Researcher: The target is a Nitrosomonas enzyme of the catechol 2,3-dioxygenase-like lactoylglutathione lyase family, possibly a single domain of it, and the binder is a nanobody.

Target sequence: MKANAIGINHVALEVGNIDEALKFYGNFLNFEVHEKNEMQAFIYFGDQFINFTKNDNRQPDQKRHIGIAVDNKELVRQTLEQMGIKLLKGPFLDFLDPWGNRVEITTYTNIQYTKADHVLQGMGLGHLKKTEQALAELNARGLGPKKNDDN

Starting nanobody: QVQLQESGGGLVQAGGSLRLSCAAAGRSLSKYIVGWFRQAPGKEREFVGTMIFENGSTYYADSVKGRFIISRDNAKNTVYLQMNSLKPEDTAVYYCAALDYDSSTDRASYYWGQGTQVTVSS

Predicted complex (target, then binder):
């Protein structure tokens, strides 16, 4: 008998300075900041978070990365370019932050990752809808919304 | 591959100033994030500050913010660390490092200079 994994609640990212990390990511992401001190901070996207943790002496990510789903990937791309951040090779929107963390940005509406509607509403994002292709991919895996999902 | 050489270290009295240089050879820094780090005797290396070289944006450690200024000279392919209001606890070997991304291997690493000693006497 095994436990069921439900999802990834958070990821920790090591940064050289908590306030400077909040400044960097705050240029292109909206988030709520919790539990902040000189050694850590949580940045929340609804019911999930990233834990910034201070580490002055980390090595950069080789291929390890995290993906952050956003409502407007092209706005993030434009902001990163204005900041002078070089985009990594390939078809995805990948970059390195000032401390060598590799981050990928994805578009929420066209990937299978899904938040509950009431969480999106609480985030002010209740208008976001999956594309027909993303819904088809979810349905093919038995993970699509059910049409008879009443109270 | 980028090669880095720090210079400008030395002995300075507390309250004084010093400017470090990090000259790059082999590659232009225009596509790099360039950082300054330091290591005091018996301590781990610590982050001092970093710059997105292309547009000059900077991010600092709390211990140096307001006292240290990172700047650049594109024509000389050089990053500077202006250190003001120096304190004895700023005594360390100072390193510059370029965060390099190699598209052929899809990997990143720091390339380090050899370091320059800064000693702040009280």
């Amino acid at each position: 008998m095994k436990a069921n994994a439900i999802g990834i609640n958070h990821v920790a990212l090591e940064v050289g300075n908590i306030d400077e990390a909040l400044k960097f990511y705050g240029n292109f992401l909206n988030f709520e900041v919790h539990e902040k001190n000189e050694m850590q901070a949580f940045i929340y996207f609804g019911d999930q978070f990233i834990n910034f943790t201070k580490n002055d002496n980390r090595q950069p990510d080789q291929k390890r990365h995290i993906g952050i789903a956003v409502d407007n990937k092209e706005l993030v791309r434009q902001t990163l370019e204005q900041m002078g951040i070089k985009l990594l090779k390939g078809p995805f929107l990948d970059f390195l932050d000032p401390w060598g963390n590799r981050v990928e940005i994805t578009t929420y509406t066209n990937i299978q990752y899904t938040k509950a509607d009431h969480v999106l509403q609480g985030m002010g994002l209740g208008h976001l809808k999956k594309t027909e292709q993303a819904l088809a991919e979810l349905n093919a895996r038995g993970l699509g919304p059910k049409k008879n999902d009443d109270n | 591959q980028v090669q880095l050489q720090e210079s400008g270290g030395g002995l300075v009295q507390a309250g004084g100033s010093l400017r470090l240089s990090c000259a790059a050879a082999g590659r232009s820094l225009s596509k790099y994030i360039v950082g300054w780090f330091r290591q005091a005797p018996g301590k781990e290396r610590e982050f001092v500050g970093t710059m997105i070289f292309e547009n000059g944006s900077t991010y600092y450690a709390d211990s140096v913010k307001g006292r240290f200024i990172i700047s650049r000279d594109n024509a000389k392919n050089t990053v500077y660390l202006q250190m003001n209001s120096l304190k004895p606890e700023d005594t360390a070997v100072y390193y510059c490092a370029a965060l390099d991304y190699d598209s052929s291997t899809d990997r990143a690493s720091y390339y380090w200079g050899q370091g320059t000693q800064v000693t702040v006497s009280s």

Where does the nanobody sit?

Modeller: On a site made of helices around target Phe24 and Met83, strand residues Leu96 and Arg102, and neighbouring loops. CDR2 covers the helices, CDR3 lies over Leu96 and Arg102, and the framework reaches Asn17, Glu20 and Asp56. Numbering runs sequentially along each chain, without an antibody scheme. All structures and outcomes here are computed predictions, not measurements.

Researcher: What does T58L in CDR2 do?

Modeller: Computed binding goes down sharply. Binder Thr58 hydrogen-bonds to target Lys23 through its backbone, which leucine could also do, so that bond doesn't explain the loss. The variant has no reliable placement to inspect, and the starting design remains the incumbent, the best so far.

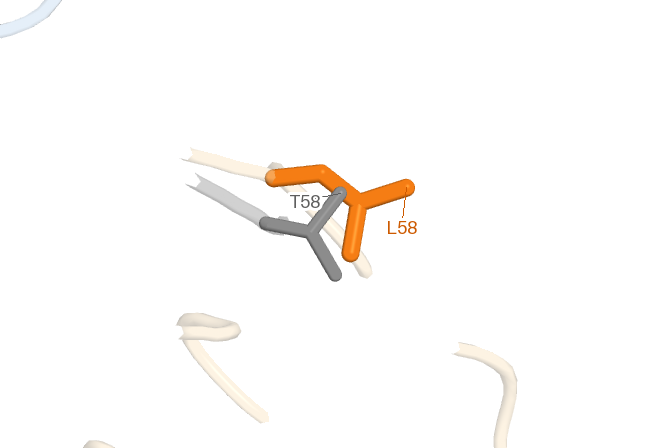
T58L, with no target residue near enough to draw; close-ups show the old side chain in gray, the new in orange and target residues in blue. The close-ups each come from a single predicted structure, whose polar contacts are dashed; the text counts only contacts that most of the models share.

Researcher: And Y110W, in CDR3?

Modeller: Computed binding stays about level, so the edit is not kept. Either ring rests against target Pro60, and the larger one finds no new partner.

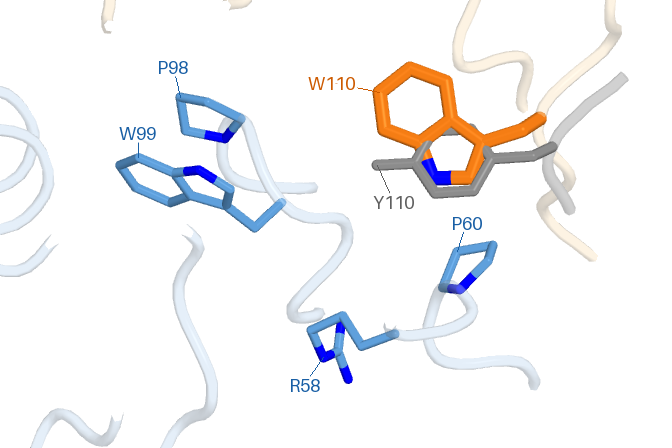
Y110W beside target Arg58, Pro60, Pro98 and Trp99.

Researcher: How does A108K fare in the same loop?

Modeller: It sends computed binding far down. Binder Ala108 sits against target Leu96 while its backbone hydrogen-bonds to Gln62. With lysine the docking becomes uncertain; a long, charged chain probably cannot fit where a methyl group meets a hydrophobic surface.

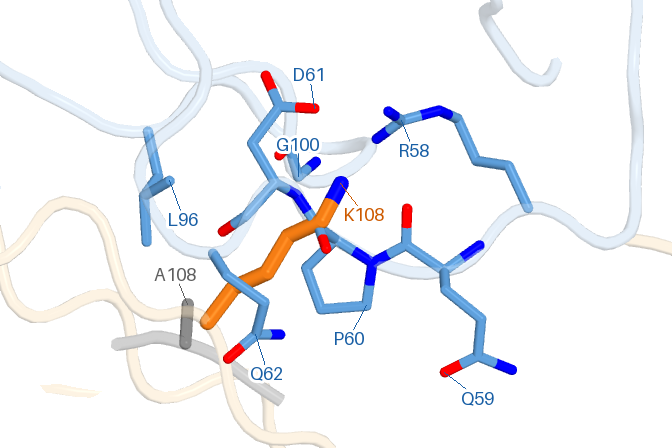
A108K laid onto the earlier design's pose, near target Pro60, Gln62 and Leu96.

Researcher: What about N55V in CDR2?

Modeller: Computed binding drops steeply. Binder Asn55 touches target Met83 and hydrogen-bonds to its backbone. Valine's side chain cannot make that bond, which may be why no dependable complex emerges.

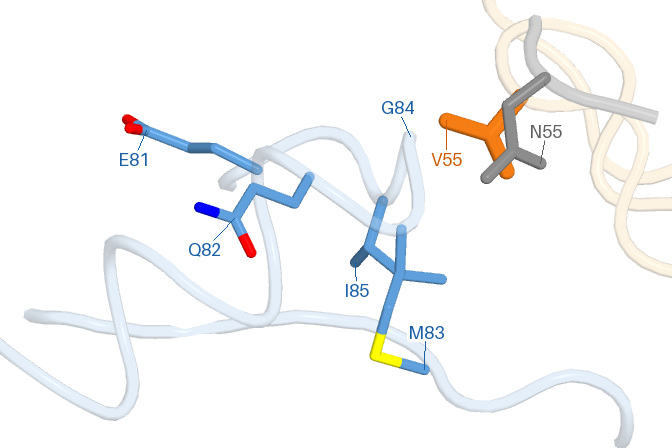
N55V superposed on the earlier pose, with target Gln82, Met83 and Gly84.

Researcher: The next step is Y101R, in CDR3.

Modeller: That takes computed binding a long way down. Binder Tyr101 lies against target Leu88, whereas the arginine variant cannot be placed with confidence. A flexible cation is plausibly a poor substitute for a ring beside leucine.

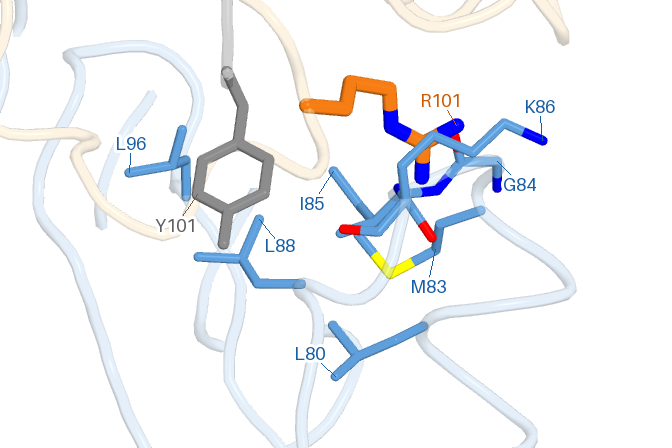
Y101R overlaid on the earlier pose, near target Lys86, Leu88 and Leu96.

Researcher: What happens with S103E, also in CDR3?

Modeller: Computed binding goes up, and this becomes the incumbent. Binder Ser103 has a backbone hydrogen bond to target Lys89; Glu103 rests against that lysine instead. Opposite charges may help, though no salt bridge appears. A close approach between two acids, binder Glu46 and target Asp56, also disappears.

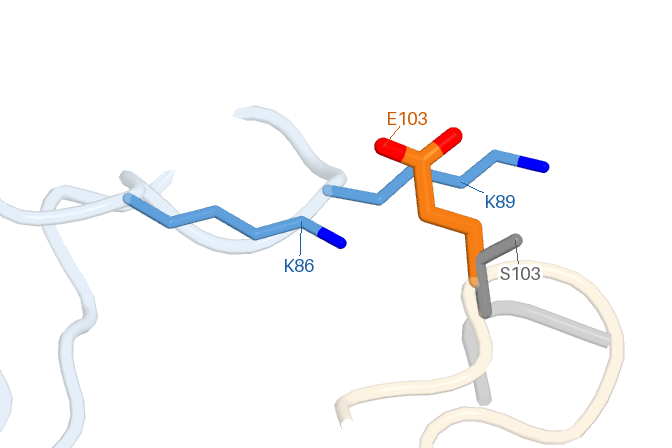
S103E with target Lys86 and Lys89.

Researcher: And adding S57I in CDR2?

Modeller: It raises computed binding, so the incumbent is now S103E+S57I. Binder Ser57 has no lasting partner, while isoleucine reaches target Met83, a good hydrophobic match and a likely source of the gain. Binder Asn55 also gains a hydrogen bond to the backbone of target Gln82, although binder Glu46 moves back near target Asp56.

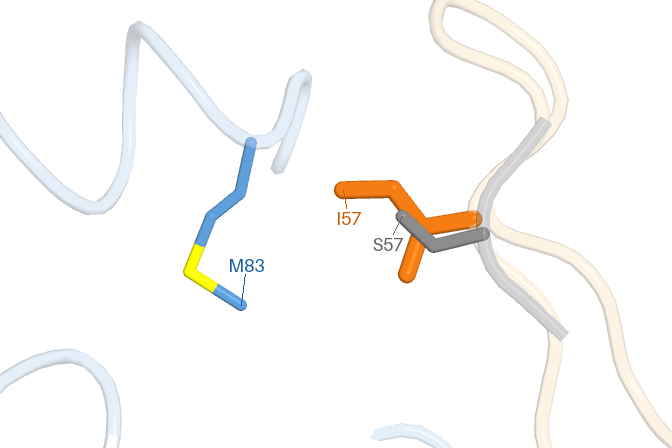
S57I next to target Met83.

Researcher: What does I52Y do in that loop?

Modeller: Computed binding goes down. Binder Ile52 lies on target Gly84 and Ile85. Tyrosine keeps Ile85, reaches Phe24 and Pro98, and hydrogen-bonds to the Leu96 backbone. But binder Ile33, Glu54 and Asn55 lose their respective contacts with target Pro98, Gly84 and Gln82. The ring seems to gain contacts at its neighbours' expense.

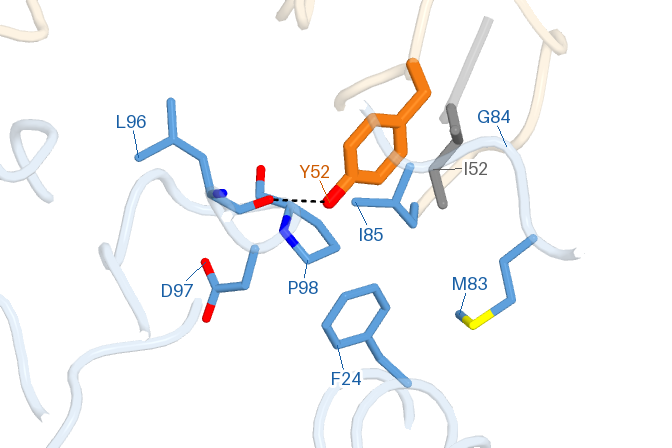
I52Y among target Phe24, Ile85, Leu96 and Pro98.

Researcher: How about D106N in CDR3?

Modeller: There is a large fall in computed binding. Binder Asp106 forms a salt bridge with target Arg102, whereas asparagine only grazes Gln62, Lys63 and Arg102. The two side chains are similar in shape, which points to the missing charge. Binder Ile57 also leaves target Met83, and binder Arg45 loses a hydrogen bond to target Asn57.

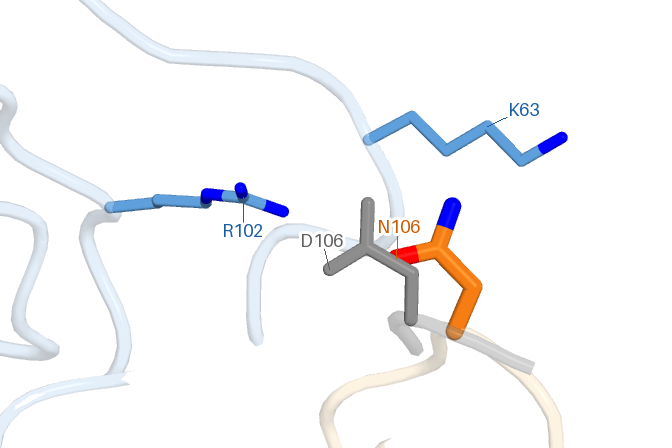
D106N facing target Lys63 and Arg102.

Researcher: And R107P, one position along?

Modeller: Computed binding goes down heavily. Binder Arg107 only brushes target Gln62 and Lys63, so lost side-chain contacts hardly explain it, and the variant's placement is unreliable. Proline restricts the backbone and may distort the loop between binder Asp106 and Ala108.

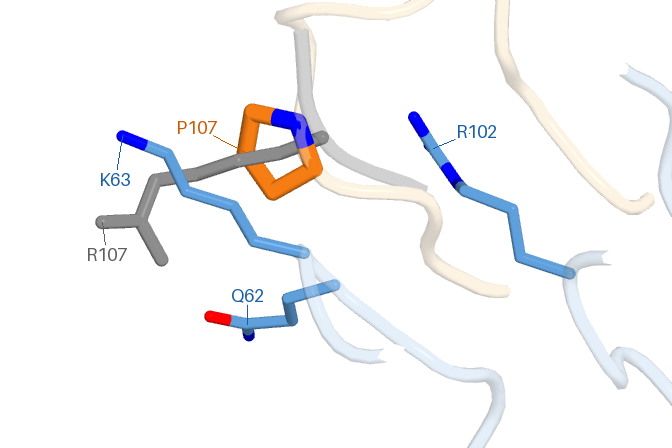
R107P near target Gln62, Lys63 and Arg102.

Researcher: What comes of Y101F in CDR3?

Modeller: Computed binding falls a long way. Phenylalanine keeps the contact with target Leu88 and adds Arg102. Elsewhere, binder Glu44 gains a hydrogen bond to target Asn57, and binder Asp62 and Asp100 gain salt bridges to target Lys54 and Lys86, respectively. These contacts don't explain the loss, but a ring without the hydroxyl is apparently not enough.

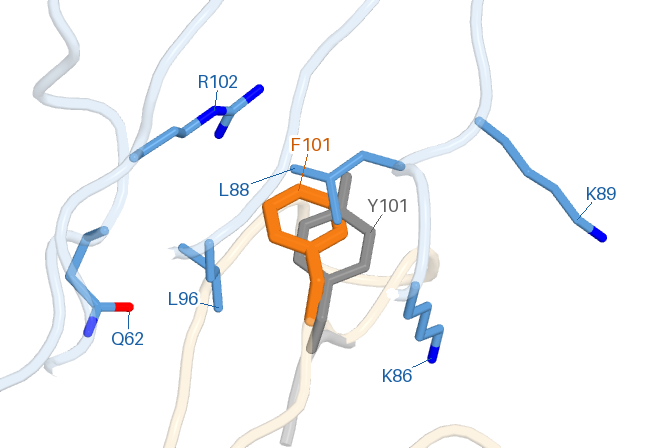
Y101F with target Lys86, Leu88 and Arg102.

Researcher: The next step reverses a charge in CDR2, with E54K.

Modeller: Computed binding rises, making S103E+S57I+E54K the incumbent. Both side chains touch target Gly84, so the local contact offers no explanation. Lysine might suit the nearby helix end, where backbone carbonyls and target Glu81 could favor a positive charge. Farther off, binder Arg107 settles against target Gln62.

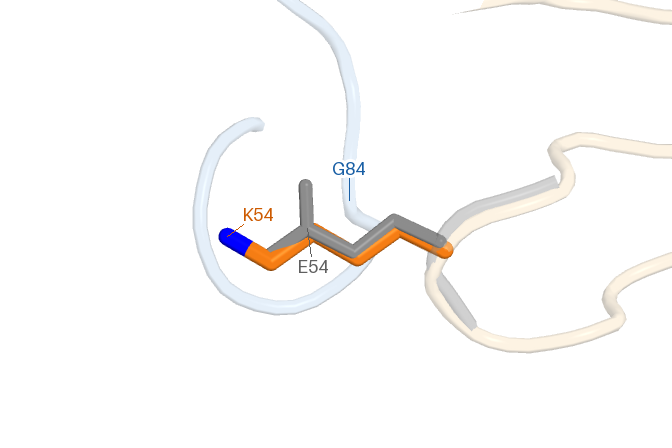
E54K beside target Gly84.

Researcher: And the charge reversal R107E, in CDR3?

Modeller: Computed binding is essentially unchanged, and the incumbent stays. Binder Arg107 now touches and hydrogen-bonds to target Gln62; glutamate gives up the bond but lies against both Gln62 and Lys63. Tolerance of either charge fits the idea that proline's problem is backbone shape.

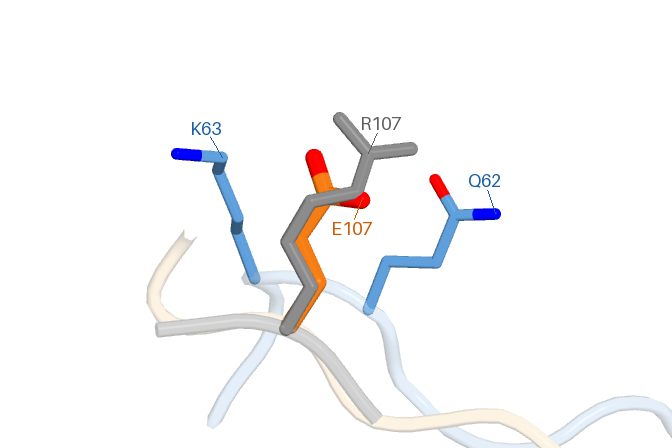
R107E alongside target Gln62 and Lys63.

Researcher: What does D106A do next door?

Modeller: It brings computed binding down. In this incumbent, binder Asp106 forms salt bridges with both target Lys63 and Arg102, and alanine scarcely reaches either. A new bridge from binder Asp100 to target Lys86 apparently doesn't compensate.

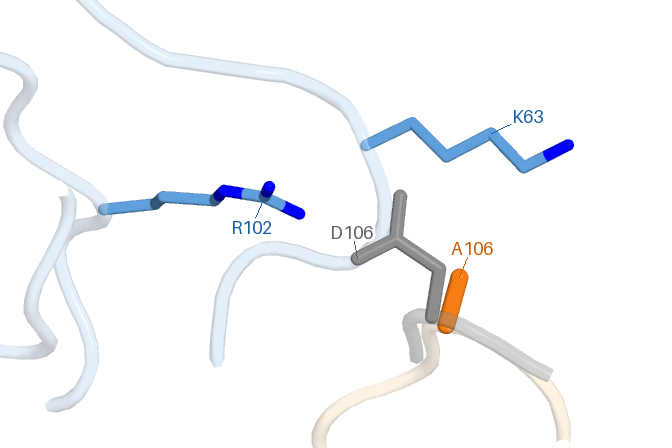
D106A with target Lys63 and Arg102.

Researcher: How does I52F fare in CDR2?

Modeller: Computed binding goes far down. Like tyrosine, phenylalanine trades target Gly84 for Phe24 and Pro98. Binder Thr50 replaces Ile33 against target Pro98, binder Lys54 leaves target Gly84, and binder Asn55 shifts its hydrogen bond from target Gln82 to Met83. Both rings appear too bulky for the loop's arrangement; tyrosine's extra hydrogen bond may soften its loss.

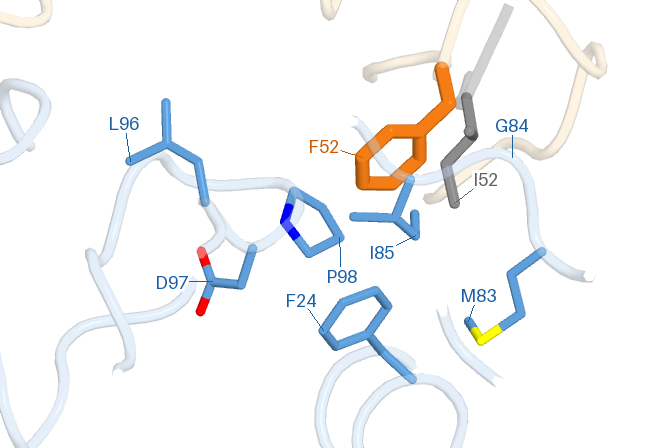
I52F among target Phe24, Gly84, Ile85 and Pro98.

Researcher: What about D106N again, on the present incumbent?

Modeller: Once more, computed binding drops sharply. The salt bridges to target Lys63 and Arg102 vanish and binder Arg107 loses hold of target Gln62, although binder Asp100 pairs with target Lys86. Both neutral replacements suggest that the charge matters, but why asparagine does worse than alanine is uncertain.

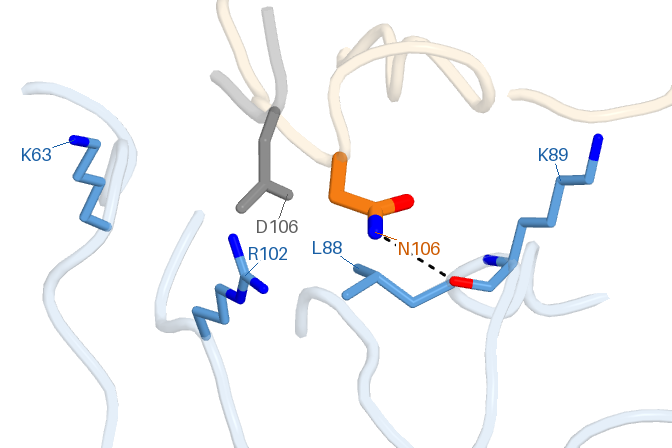
D106N near target Lys63, Leu88, Lys89 and Arg102.

Researcher: And Y59S in CDR2?

Modeller: Computed binding goes down by a wide margin. Binder Tyr59 spans target Glu20, Lys23, Phe24 and Pro98. Serine retains only Glu20, and binder Tyr60 loses its backbone hydrogen bond to that residue. New polar contacts elsewhere, including binder Tyr101 to target Arg102, seem unable to replace the ring's broad coverage.

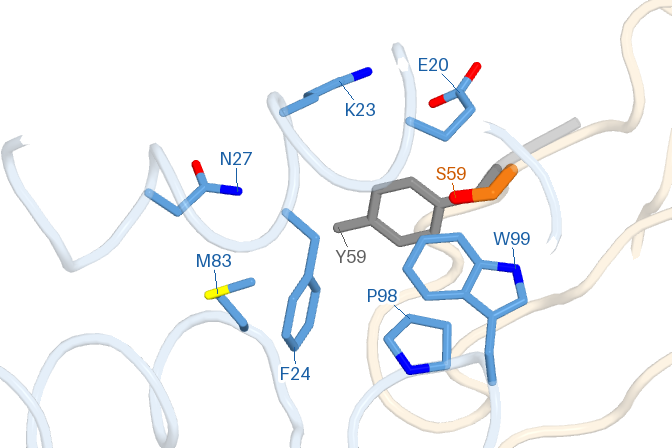
Y59S with target Glu20, Lys23, Phe24 and Pro98.

Researcher: Which design comes out best overall?

Modeller: S103E+S57I+E54K, with computed binding far above the start and a confidently predicted interface.

Its sequence: QVQLQESGGGLVQAGGSLRLSCAAAGRSLSKYIVGWFRQAPGKEREFVGTMIFKNGITYYADSVKGRFIISRDNAKNTVYLQMNSLKPEDTAVYYCAALDYDESTDRASYYWGQGTQVTVSS

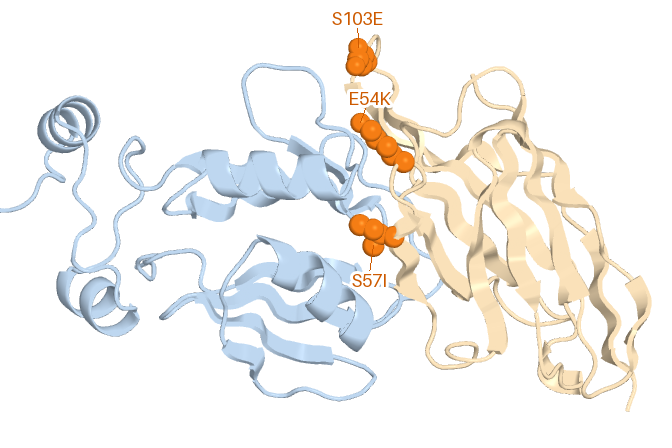
The whole final complex, with the target pale blue, the binder pale orange and the side chains changed by S103E+S57I+E54K as orange spheres.

Researcher: So what does this target want from a binder?

Modeller: In CDR2, the predictions favor a broad ring at binder position 59 over target Phe24 and Pro98, isoleucine at 52, a hydrogen-bonding asparagine at 55, and a hydrophobic side chain at 57 for target Met83. Lysine is preferred to glutamate at 54. In CDR3, they favor tyrosine at 101 against target Leu88, glutamate at 103 beside Lys89, aspartate at 106 for Lys63 and Arg102, and a small residue at 108 against Leu96. Framework Phe47, Tyr60 and Lys65 also make modelled contacts, though no edit tests them.

The predictions argue against aromatic rings at binder position 52, valine at 55, leucine at 58, serine at 59, arginine or phenylalanine at 101, a neutral residue at 106, proline at 107 and lysine at 108. Glutamate at 107 and tryptophan at 110 are tolerated without benefit.